Designing a minibinder against a cytidyltransferase-like protein

The target is a cytidyltransferase-like domain-containing protein from Spirochaetota.

Target sequence: MKTVLVFGTFDNLHPGHRWFLKKASLYGDRLVAVVSRDAFVQDIKGYTPAQNEVTRITELEFSGLVDTAILADKTIRTYGVIRKIKPDAICLGHDQLSLLNDLQSWLAQSDEISLELYVLPPWKRRKFSSTKRNRVRNKVLDSPGICFR

Starting binder sequence: MSEKKFKKLMKALVKAVAKKNVSLEDFVELVQKFLKVAKKLKPKFSKKFKKLIKKFIRLIIRIFEKDNKGEPDEKDIEELQKVYEKIMKVLS

Computed backbone of the complex, before any changes:
């Protein structure tokens, strides 16, 4: 049984979140979401989520898009959740490049951990722009994730 | 059967918000346990009863949050009591 781990705030679940979670679920049999703490979002990203951390976990569980939602580690960059869950794969969104860099550094120091690390393409609702050049955008939405491990 | 555990977890959640000595971690654990048991029982519940269960847990979370902010709301507590009694009546 393959376990996939994802990270996010998942505030007010929207179609982009839903697409990302459905896409990530294709990489394994069980999807676990690590939900950012309110304190992390306030201290690091500079804003307060519309929904508190327990609500975000609960609504994510209600969505049926994940098998389990858990609260992130209290201390950033410790990645205790990875050691506890022992996922076979991690899927990141295209907008999580800081997390990608941080994870790669952490994994380089943790040779005993064997997992695949993927960055998934962005979700773009099919929107017809005033130009027909947006055909390339639709192709990106169907692309598989890029493996970084 | 999981119904006895479901009732026990509902009582624990109500007790947790009534007493202000529950940590965030312990509260999240209780919520997660409740949601797991609720998922197992979901096929047995009517559509209307499922909505009542969702209302119950959303009220629990809202009360916990407001207490942490020092802004308790008696209307939330009154509504919780009504929802709790309705659920327990169905399960009796």
């Amino acid at each position: 049984m393959k376990t996939v781990l994802v990270f996010g705030t998942f505030d007010n679940l929207h179609p982009g979140h839903r697409w990302f979670l459905k896409k990530a679920s294709l990489y394994g049999d069980r999807l676990v979401a690590v939900v950012s703490r309110d304190a992390f979002v306030q201290d690091i990203k500079g804003y307060t989520p519309a929904q508190n951390e327990v609500t975000r976990i609960t609504e994510l569980e209600f969505s049926g898009l994940v098998d389990t939602a858990i609260l992130a580690d209290k201390t950033i960059r410790t990645y205790g959740v990875i050691r506890k869950i022992k996922p076979d794969a991690i899927c990141l969104g295209h907008d999580q490049l800081s997390l990608l860099n941080d994870l790669q550094s952490w994994l380089a120091q943790s040779d005993e951990i064997s997992l695949e690390l993927y960055v998934l393409p962005p979700w773009k609702r099919r929107k017809f722009s005033s130009t027909k050049r947006n055909r390339v955008r639709n192709k990106v939405l169907d692309s598989p994730g890029i493996c970084f491990r | 059967m999981s119904e006895k555990k479901f009732k026990k977890l509902m009582k624990a959640l109500v007790k947790a918000v009534a007493k202000k000595n529950v940590s965030l971690e312990d509260f999240v654990e209780l919520v997660q346990k409740f949601l797991k048991v609720a998922k197992k029982l979901k096929p047995k519940f009517s559509k209307k009863f499922k909505k009542l269960i969702k209302k119950f847990i959303r009220l629990i979370i809202r009360i916990f949050e407001k207490d942490n902010k020092g802004e308790p709301d008696e209307k939330d507590i009154e509504e919780l009591q009504k929802v709790y009694e309705k659920i327990m009546k169905v399960l009796s």

Every structure and every effect on binding described here comes from computation, not experiment.

Round 1. Is predicted binding better after mutating the binder's glutamate 65 to arginine, or not? Result: Not better; about unchanged. Glu65, in the binder's third helix, hydrogen-bonds to Asn52 in a target loop. Arginine still rests against Asn52 but gives up the bond, which therefore seems dispensable. The starting design remains the running best.

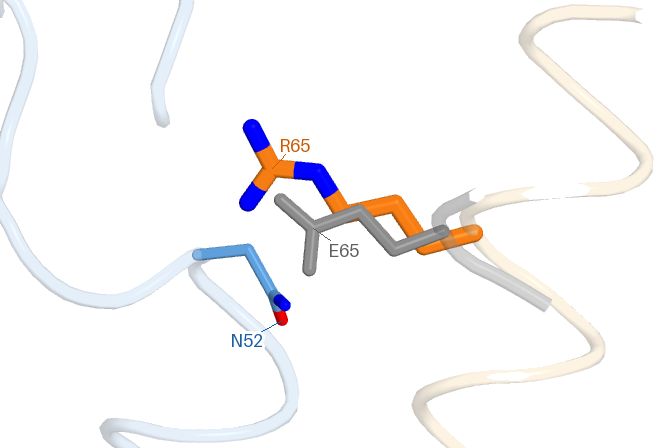
Glutamate 65 to arginine beside Asn52, with the old side chain gray, the new one orange and the target blue. These views use one predicted model apiece and draw its polar contacts as dashes; the text goes by what most predictions agree on, which may be fewer bonds.

Round 2. Does changing lysine 54 to glutamate retain, exceed or fall short of the running best's predicted binding? Result: It falls far short. Lys54, also in the third helix, lies against the target's Phe62, and the variant cannot be placed reliably on the target. Lysine's long hydrocarbon stem may suit that ring, while a negative charge may be unwelcome near the target's Glu59 and Glu61.

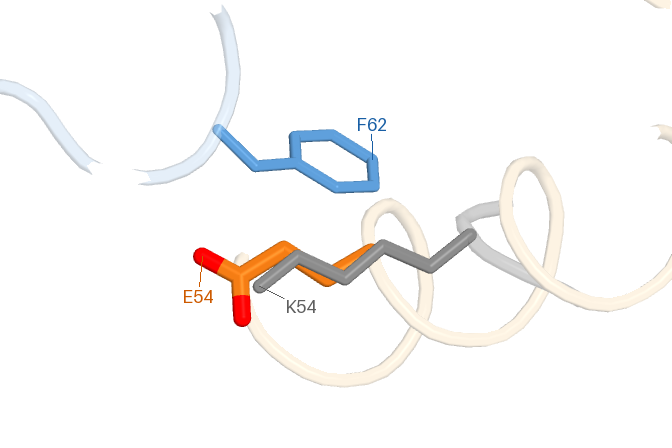
Lysine 54 to glutamate, with the target's Phe62.

Round 3. A basic question: what does glutamate 65 to aspartate do to predicted affinity? Result: It raises it. Aspartate keeps the charge but is one carbon shorter, so it loses the hydrogen bond and only grazes the target's Asn52. The contacts do not explain the gain. Asp65 is carried forward in the new running best.

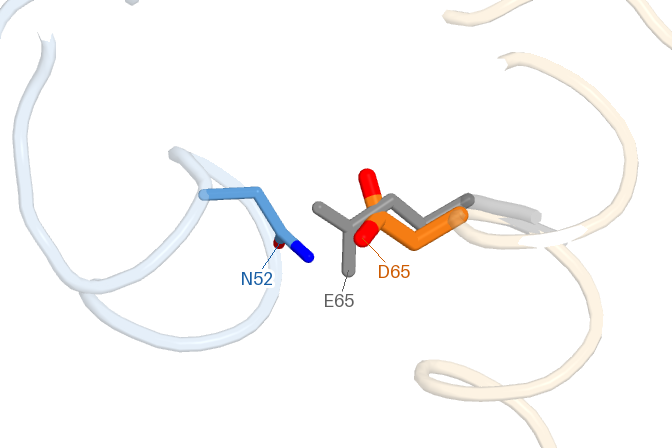
Glutamate 65 to aspartate, with the target's Asn52.

Round 4. Would alanine 38 to phenylalanine, with isoleucine 77 to leucine, be a gain or a loss for predicted binding? Result: A large gain. Ala38, in the binder's second helix, has no lasting contact with the target, whereas phenylalanine reaches its Phe62. Position 77, in the fourth helix, stays off the interface. Two aromatic rings meeting and shedding water is a plausible cause, though neither mutation is tested alone. Both join the running best.

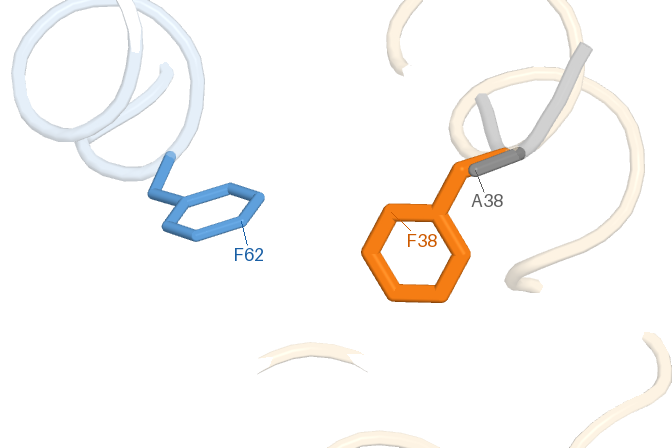
Alanine 38 to phenylalanine, with the target's Phe62.

Round 5. Hypothetically, would glutamate 25 to tryptophan make the modelled binding worse or better? Result: Much worse. Glu25, in the second helix, forms a salt bridge with the target's Arg37, and with tryptophan there the model finds no trustworthy arrangement. A bulky neutral ring cannot pair with a positive charge, which suggests this site prefers an acid.

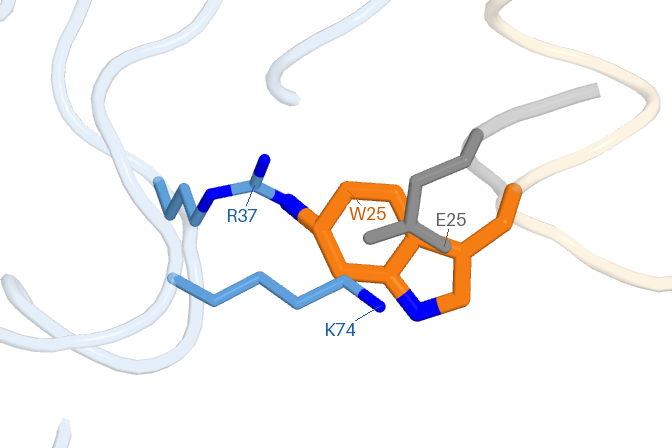
Glutamate 25 to tryptophan, with the target's Arg37 and Lys74.

Round 6. With glutamate 25 to phenylalanine, phenylalanine 27 to leucine and glutamine 32 to asparagine, is the binder expected to hold on as well as before? Result: No, far less well. In the running best, these second-helix residues respectively pair with the target's Arg37, lean on Val54 and hydrogen-bond to the backbone of Ala69. The variant's placement is uncertain. Losing the acid might suffice, but the smaller side chains at 27 and 32 could also contribute.

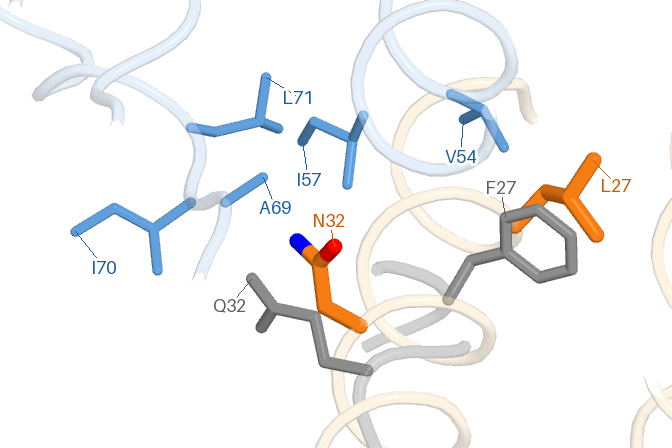
Glutamine 32 to asparagine and phenylalanine 27 to leucine, with the target's Val54, Ile57, Ala69, Ile70 and Leu71.

Round 7. Is predicted binding better after glutamate 25 to methionine, arginine 58 to glutamate and isoleucine 61 to valine, or not? Result: It is far worse, and no dependable complex emerges. The binder's third helix had Arg58 bridging to the target's Glu59 and touching Phe62, and Ile61 covering Val54, Thr55 and Thr58. The mutations put like charges together, trim that cover and remove the acid that paired with Arg37. Any of these could be responsible.

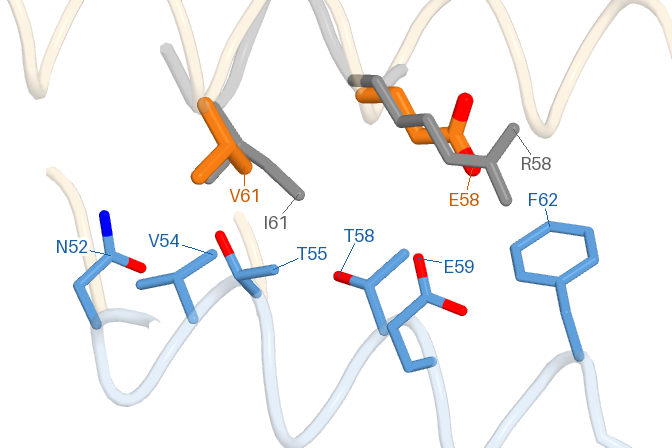
Isoleucine 61 to valine and arginine 58 to glutamate, with the target's Asn52, Val54, Thr55, Thr58, Glu59 and Phe62.

Round 8. Does glutamate 25 to aspartate, with isoleucine 57 to leucine, retain, exceed or fall short of the running best's predicted binding? Result: It roughly retains it. Aspartate preserves the salt bridge to the target's Arg37. The binder's Leu57, in the third helix, keeps isoleucine's contact with Phe62 and adds Thr58, which the binder's Leu35 lets go. Conserving charge and hydrophobic bulk seems tolerated, but the running best stands.

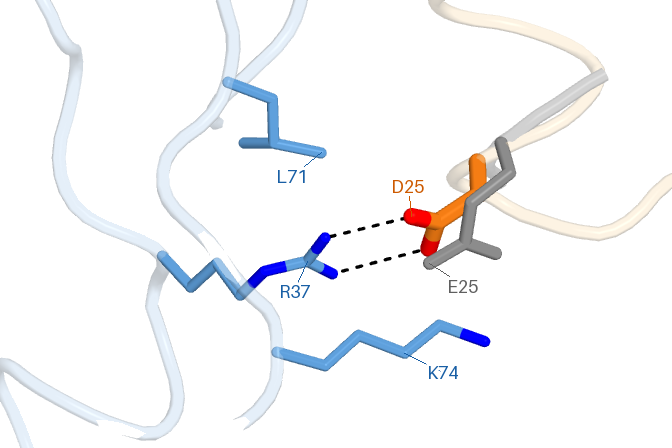
Glutamate 25 to aspartate, with the target's Arg37, Leu71 and Lys74.

Round 9. What do leucine 35 to methionine, phenylalanine 38 to leucine and lysine 54 to valine do to predicted affinity? Result: They reduce it sharply. The binder's Leu35 spans the target's Thr58, Glu61 and Phe62, while methionine meets only Phe62. Leu38 merely brushes that ring, although valine at 54 still rests on it. The binder's Arg58 also loses Phe62, and Ile61 loses Thr55. Thinner packing along the target helix is the likely cost, with no single mutation isolated.

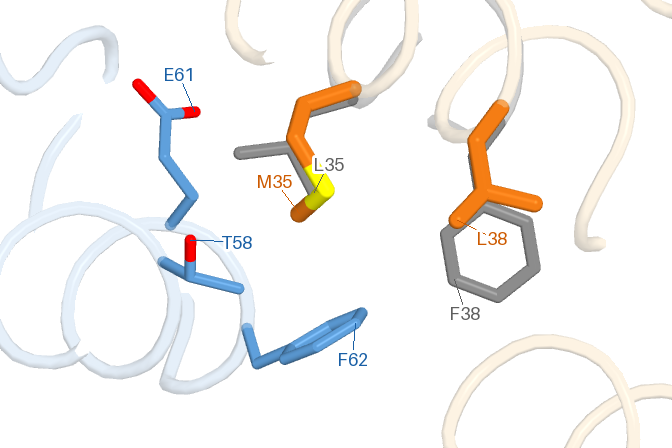
Leucine 35 to methionine and phenylalanine 38 to leucine, with the target's Thr58, Glu61 and Phe62.

Round 10. Would glutamate 25 to aspartate, with lysine 51 to arginine, be a predicted gain or loss? Result: Neither one. The shorter acid again pairs with the target's Arg37, and position 51, in the third helix, makes no sustained contact with either side chain. Charge appears to matter more than length at 25. Neither mutation is kept.

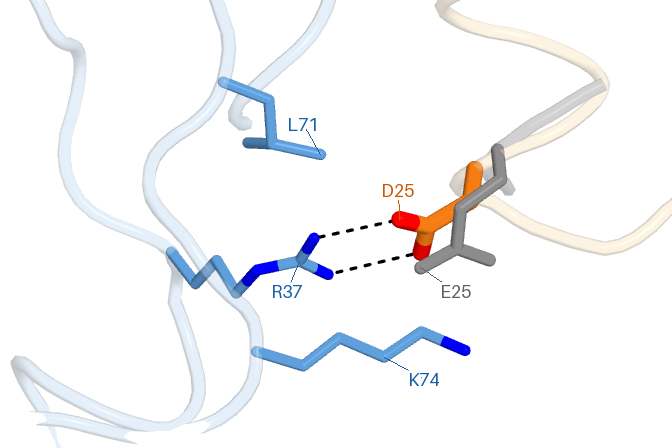
Glutamate 25 to aspartate, shown with Arg37, Leu71 and Lys74 of the target.

Round 11. Would glutamine 32 to phenylalanine, lysine 39 to tyrosine and isoleucine 57 to tyrosine make the modelled binding worse or better? Result: Much worse. The binder's Gln32 and Lys39 hydrogen-bond to the target backbone at Ala69 and Asp67, and its Ile57 sits against Phe62. The variant has no credible docked position. Phenylalanine's side chain cannot make glutamine's bond, and the rings may crowd the interface, but their effects cannot be separated.

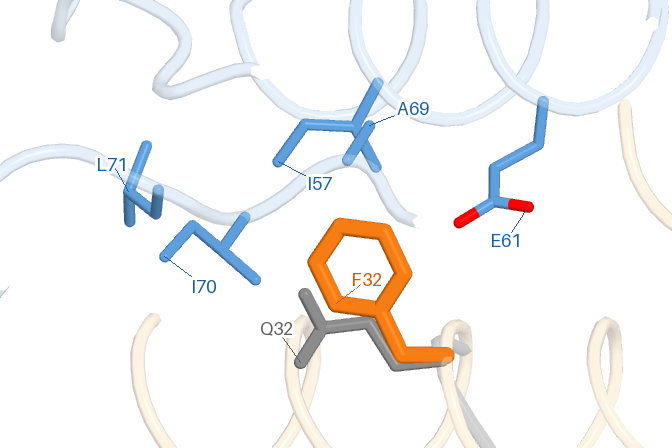
Glutamine 32 to phenylalanine, laid onto the earlier design's pose, with the target's Ile57, Glu61, Ala69, Ile70 and Leu71.

Round 12. After lysine 39 to leucine and isoleucine 57 to valine, is the binder expected to hold on as well as before? Result: No, far less well. Leucine, in the second helix, cannot make lysine's bond to the target's Asp67 backbone and only skims Glu61. Val57 still meets Phe62. The binder's Val28 loses the target's Leu71, while Glu25 gains a salt bridge to Lys74. The missing lysine is a reasonable suspect, though the smaller valine may share the blame.

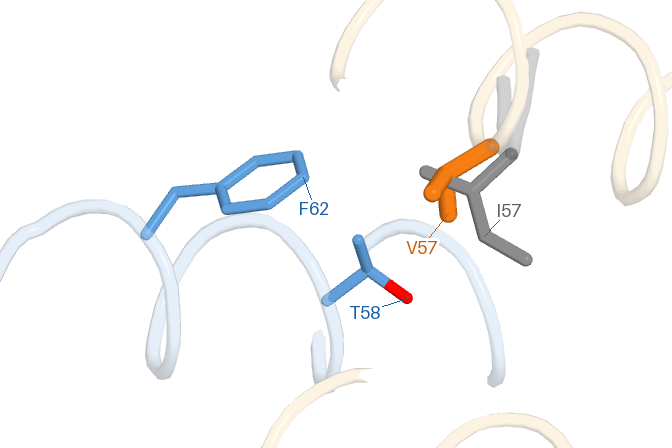
Isoleucine 57 to valine, with the target's Thr58 and Phe62.

Round 13. Is predicted binding better after leucine 24 to tyrosine, glutamate 25 to aspartate and lysine 86 to glutamine, or not? Result: Not better; about the same. The binder's Leu24, in the second helix, touches the target's Glu53 and Leu71, whereas tyrosine hydrogen-bonds to Glu53 and leans on Val54. The acid at 25 switches from Arg37 to Lys74, and position 86, in the fourth helix, stays clear of the target. The binder's Phe27 loses Val54 and Ile61 loses Thr55, perhaps offsetting the new bond. The running best is unchanged.

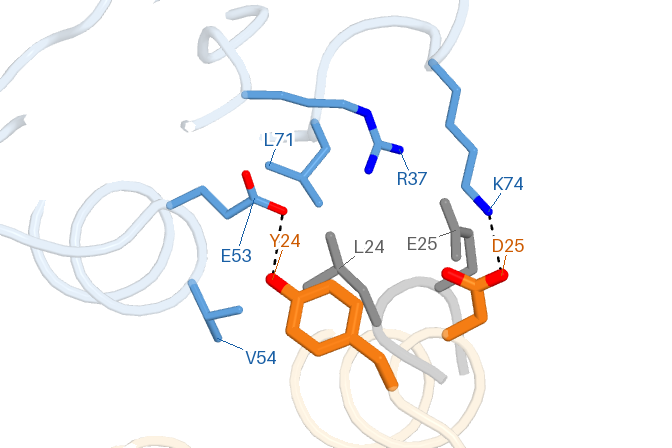
Leucine 24 to tyrosine and glutamate 25 to aspartate, with the target's Arg37, Glu53, Val54, Leu71 and Lys74.

Round 14. Do leucine 24 to histidine, glutamate 25 to aspartate and valine 28 to tyrosine retain, exceed or fall short of the running best's predicted binding? Result: They exceed it. His24 gives up the target's Leu71 but lies against Glu53 and now hydrogen-bonds to it, while Asp25 trades Arg37 for Lys74. Tyr28 keeps valine's contact with Leu71, on the target's strand, and adds a hydrogen bond to its backbone. The binder's Lys39 gains a salt bridge to Glu61, and Phe27 leaves Val54. Side chains that both pack and bond may suit this partly polar surface, though the credit is shared. All three mutations enter the running best.

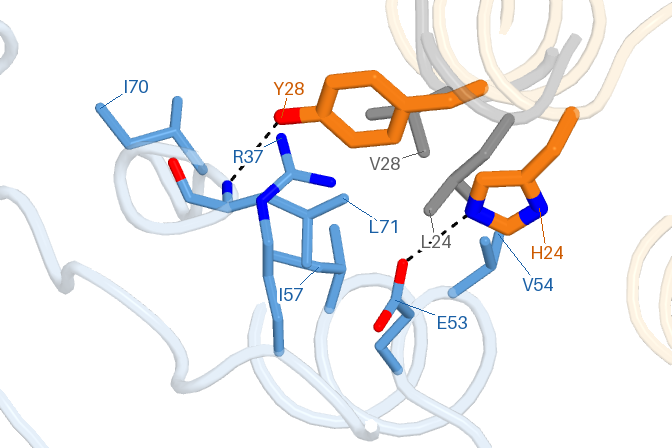
Leucine 24 to histidine and valine 28 to tyrosine, with the target's Arg37, Glu53, Val54, Ile57, Ile70 and Leu71.

Round 15. What does serine 92 to asparagine do to predicted affinity? Result: It leaves it essentially alone. This residue ends the binder chain, and neither small polar side chain engages the target, so little change is unsurprising. Serine stays.

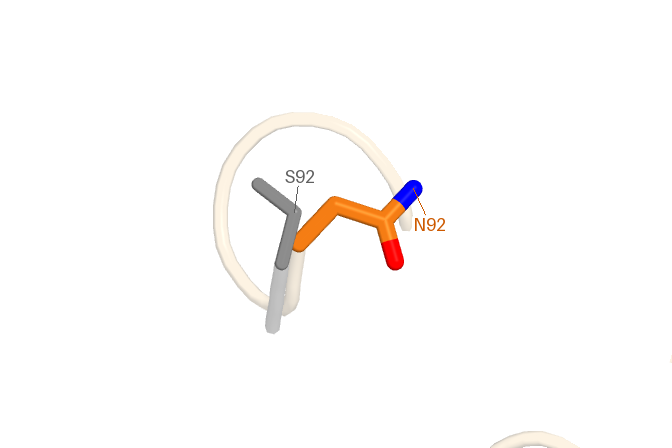
Serine 92 to asparagine, with no target residue near enough to draw.

Round 16. Would lysine 39 to tyrosine, with arginine 58 to phenylalanine, be a predicted gain or loss? Result: A large loss. Tyr39 forfeits the salt bridge to the target's Glu61 and the backbone bond to Asp67, which it now scarcely reaches. Phe58 lies on Thr55, Thr58 and Glu59, without arginine's salt bridge to Glu59 or contact with Phe62. The binder's Tyr28 and Ile57 pick up the target's Ile57 and Thr58, respectively. Added packing apparently cannot replace positive charge facing this acidic helix.

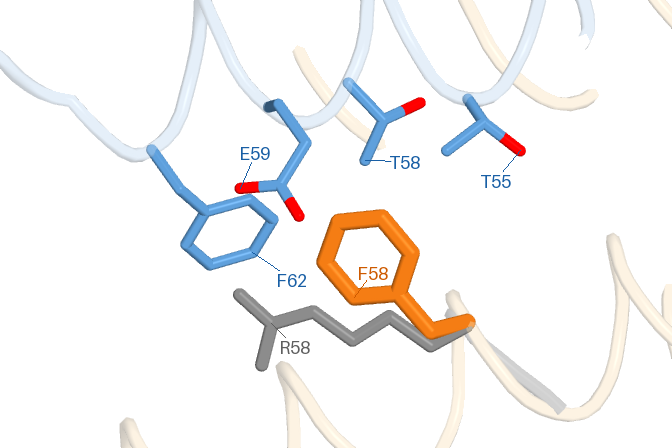
Arginine 58 to phenylalanine, with the target's Thr55, Thr58, Glu59 and Phe62.

Round 17. Would aspartate 25 to glutamine, leucine 35 to phenylalanine and isoleucine 61 to leucine make the modelled binding worse or better? Result: Much worse. Neutral Gln25 loses the salt bridge and hardly meets the target's Lys74. Phe35 keeps leucine's partners, Thr58, Glu61 and Phe62, while Leu61 keeps Val54 and Thr58 but drops Thr55. The binder's Tyr28 reaches the target's Ile57 and Asp65 bonds to Asn52, without rescuing the design. The lost charge fits earlier rounds, though altered packing may also matter.

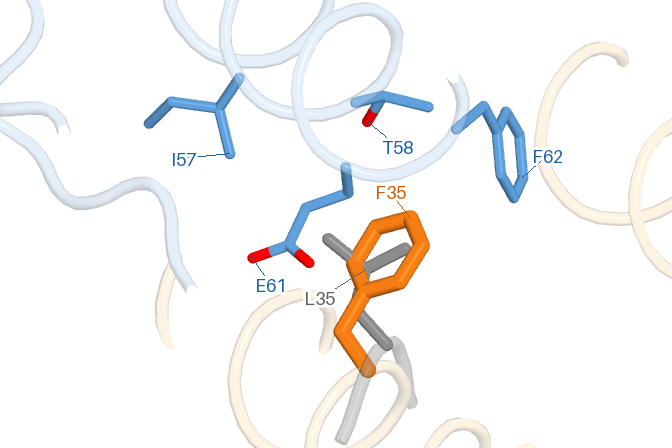
Leucine 35 to phenylalanine, with the target's Ile57, Thr58, Glu61 and Phe62.

The best design overall comes from round 14, with a confidently modelled interface and far better predicted binding than the start. It carries leucine 24 to histidine, glutamate 25 to aspartate, valine 28 to tyrosine, alanine 38 to phenylalanine, glutamate 65 to aspartate and isoleucine 77 to leucine.

Final binder sequence: MSEKKFKKLMKALVKAVAKKNVSHDDFYELVQKFLKVFKKLKPKFSKKFKKLIKKFIRLIIRIFDKDNKGEPDEKDLEELQKVYEKIMKVLS

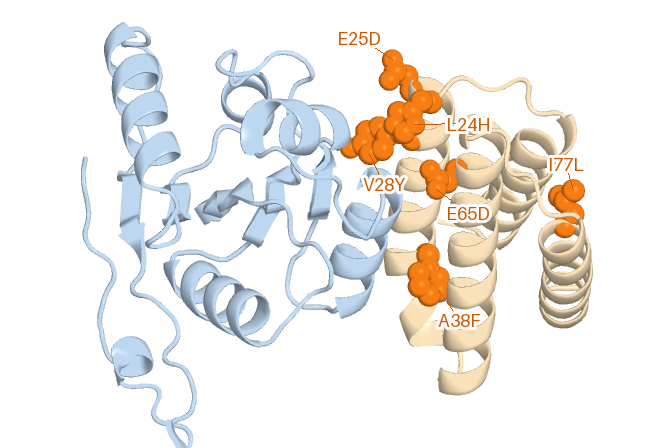
The whole final complex, with the target pale blue, the binder pale orange and the side chains that differ from the start as orange spheres.

So what does this target want? The predictions favor close hydrophobic packing along its helix from Val54 to Phe62. The binder's Leu35, Phe38 and Ile57 surround Phe62, helped by the stems of Lys54 and Arg58, while Val31 and Ile61 cover Val54. Around that core, they favor complementary charges: an acid at binder position 25 for the target's Arg37 or Lys74, Lys39 for Glu61 and Arg58 for Glu59. The favored design also has Tyr28, Gln32 and Lys39 bonding to the target backbone at Leu71, Ala69 and Asp67, His24 bonding to Glu53, and a short aspartate at 65 beside Asn52.

The predictions argue against neutral residues at binder position 25 and glutamate at 54. Less certainly, because these mutations come in groups, they argue against replacing Gln32, Lys39 or Arg58, reshaping Leu35 or Ile61, and shrinking Phe38 or Ile57.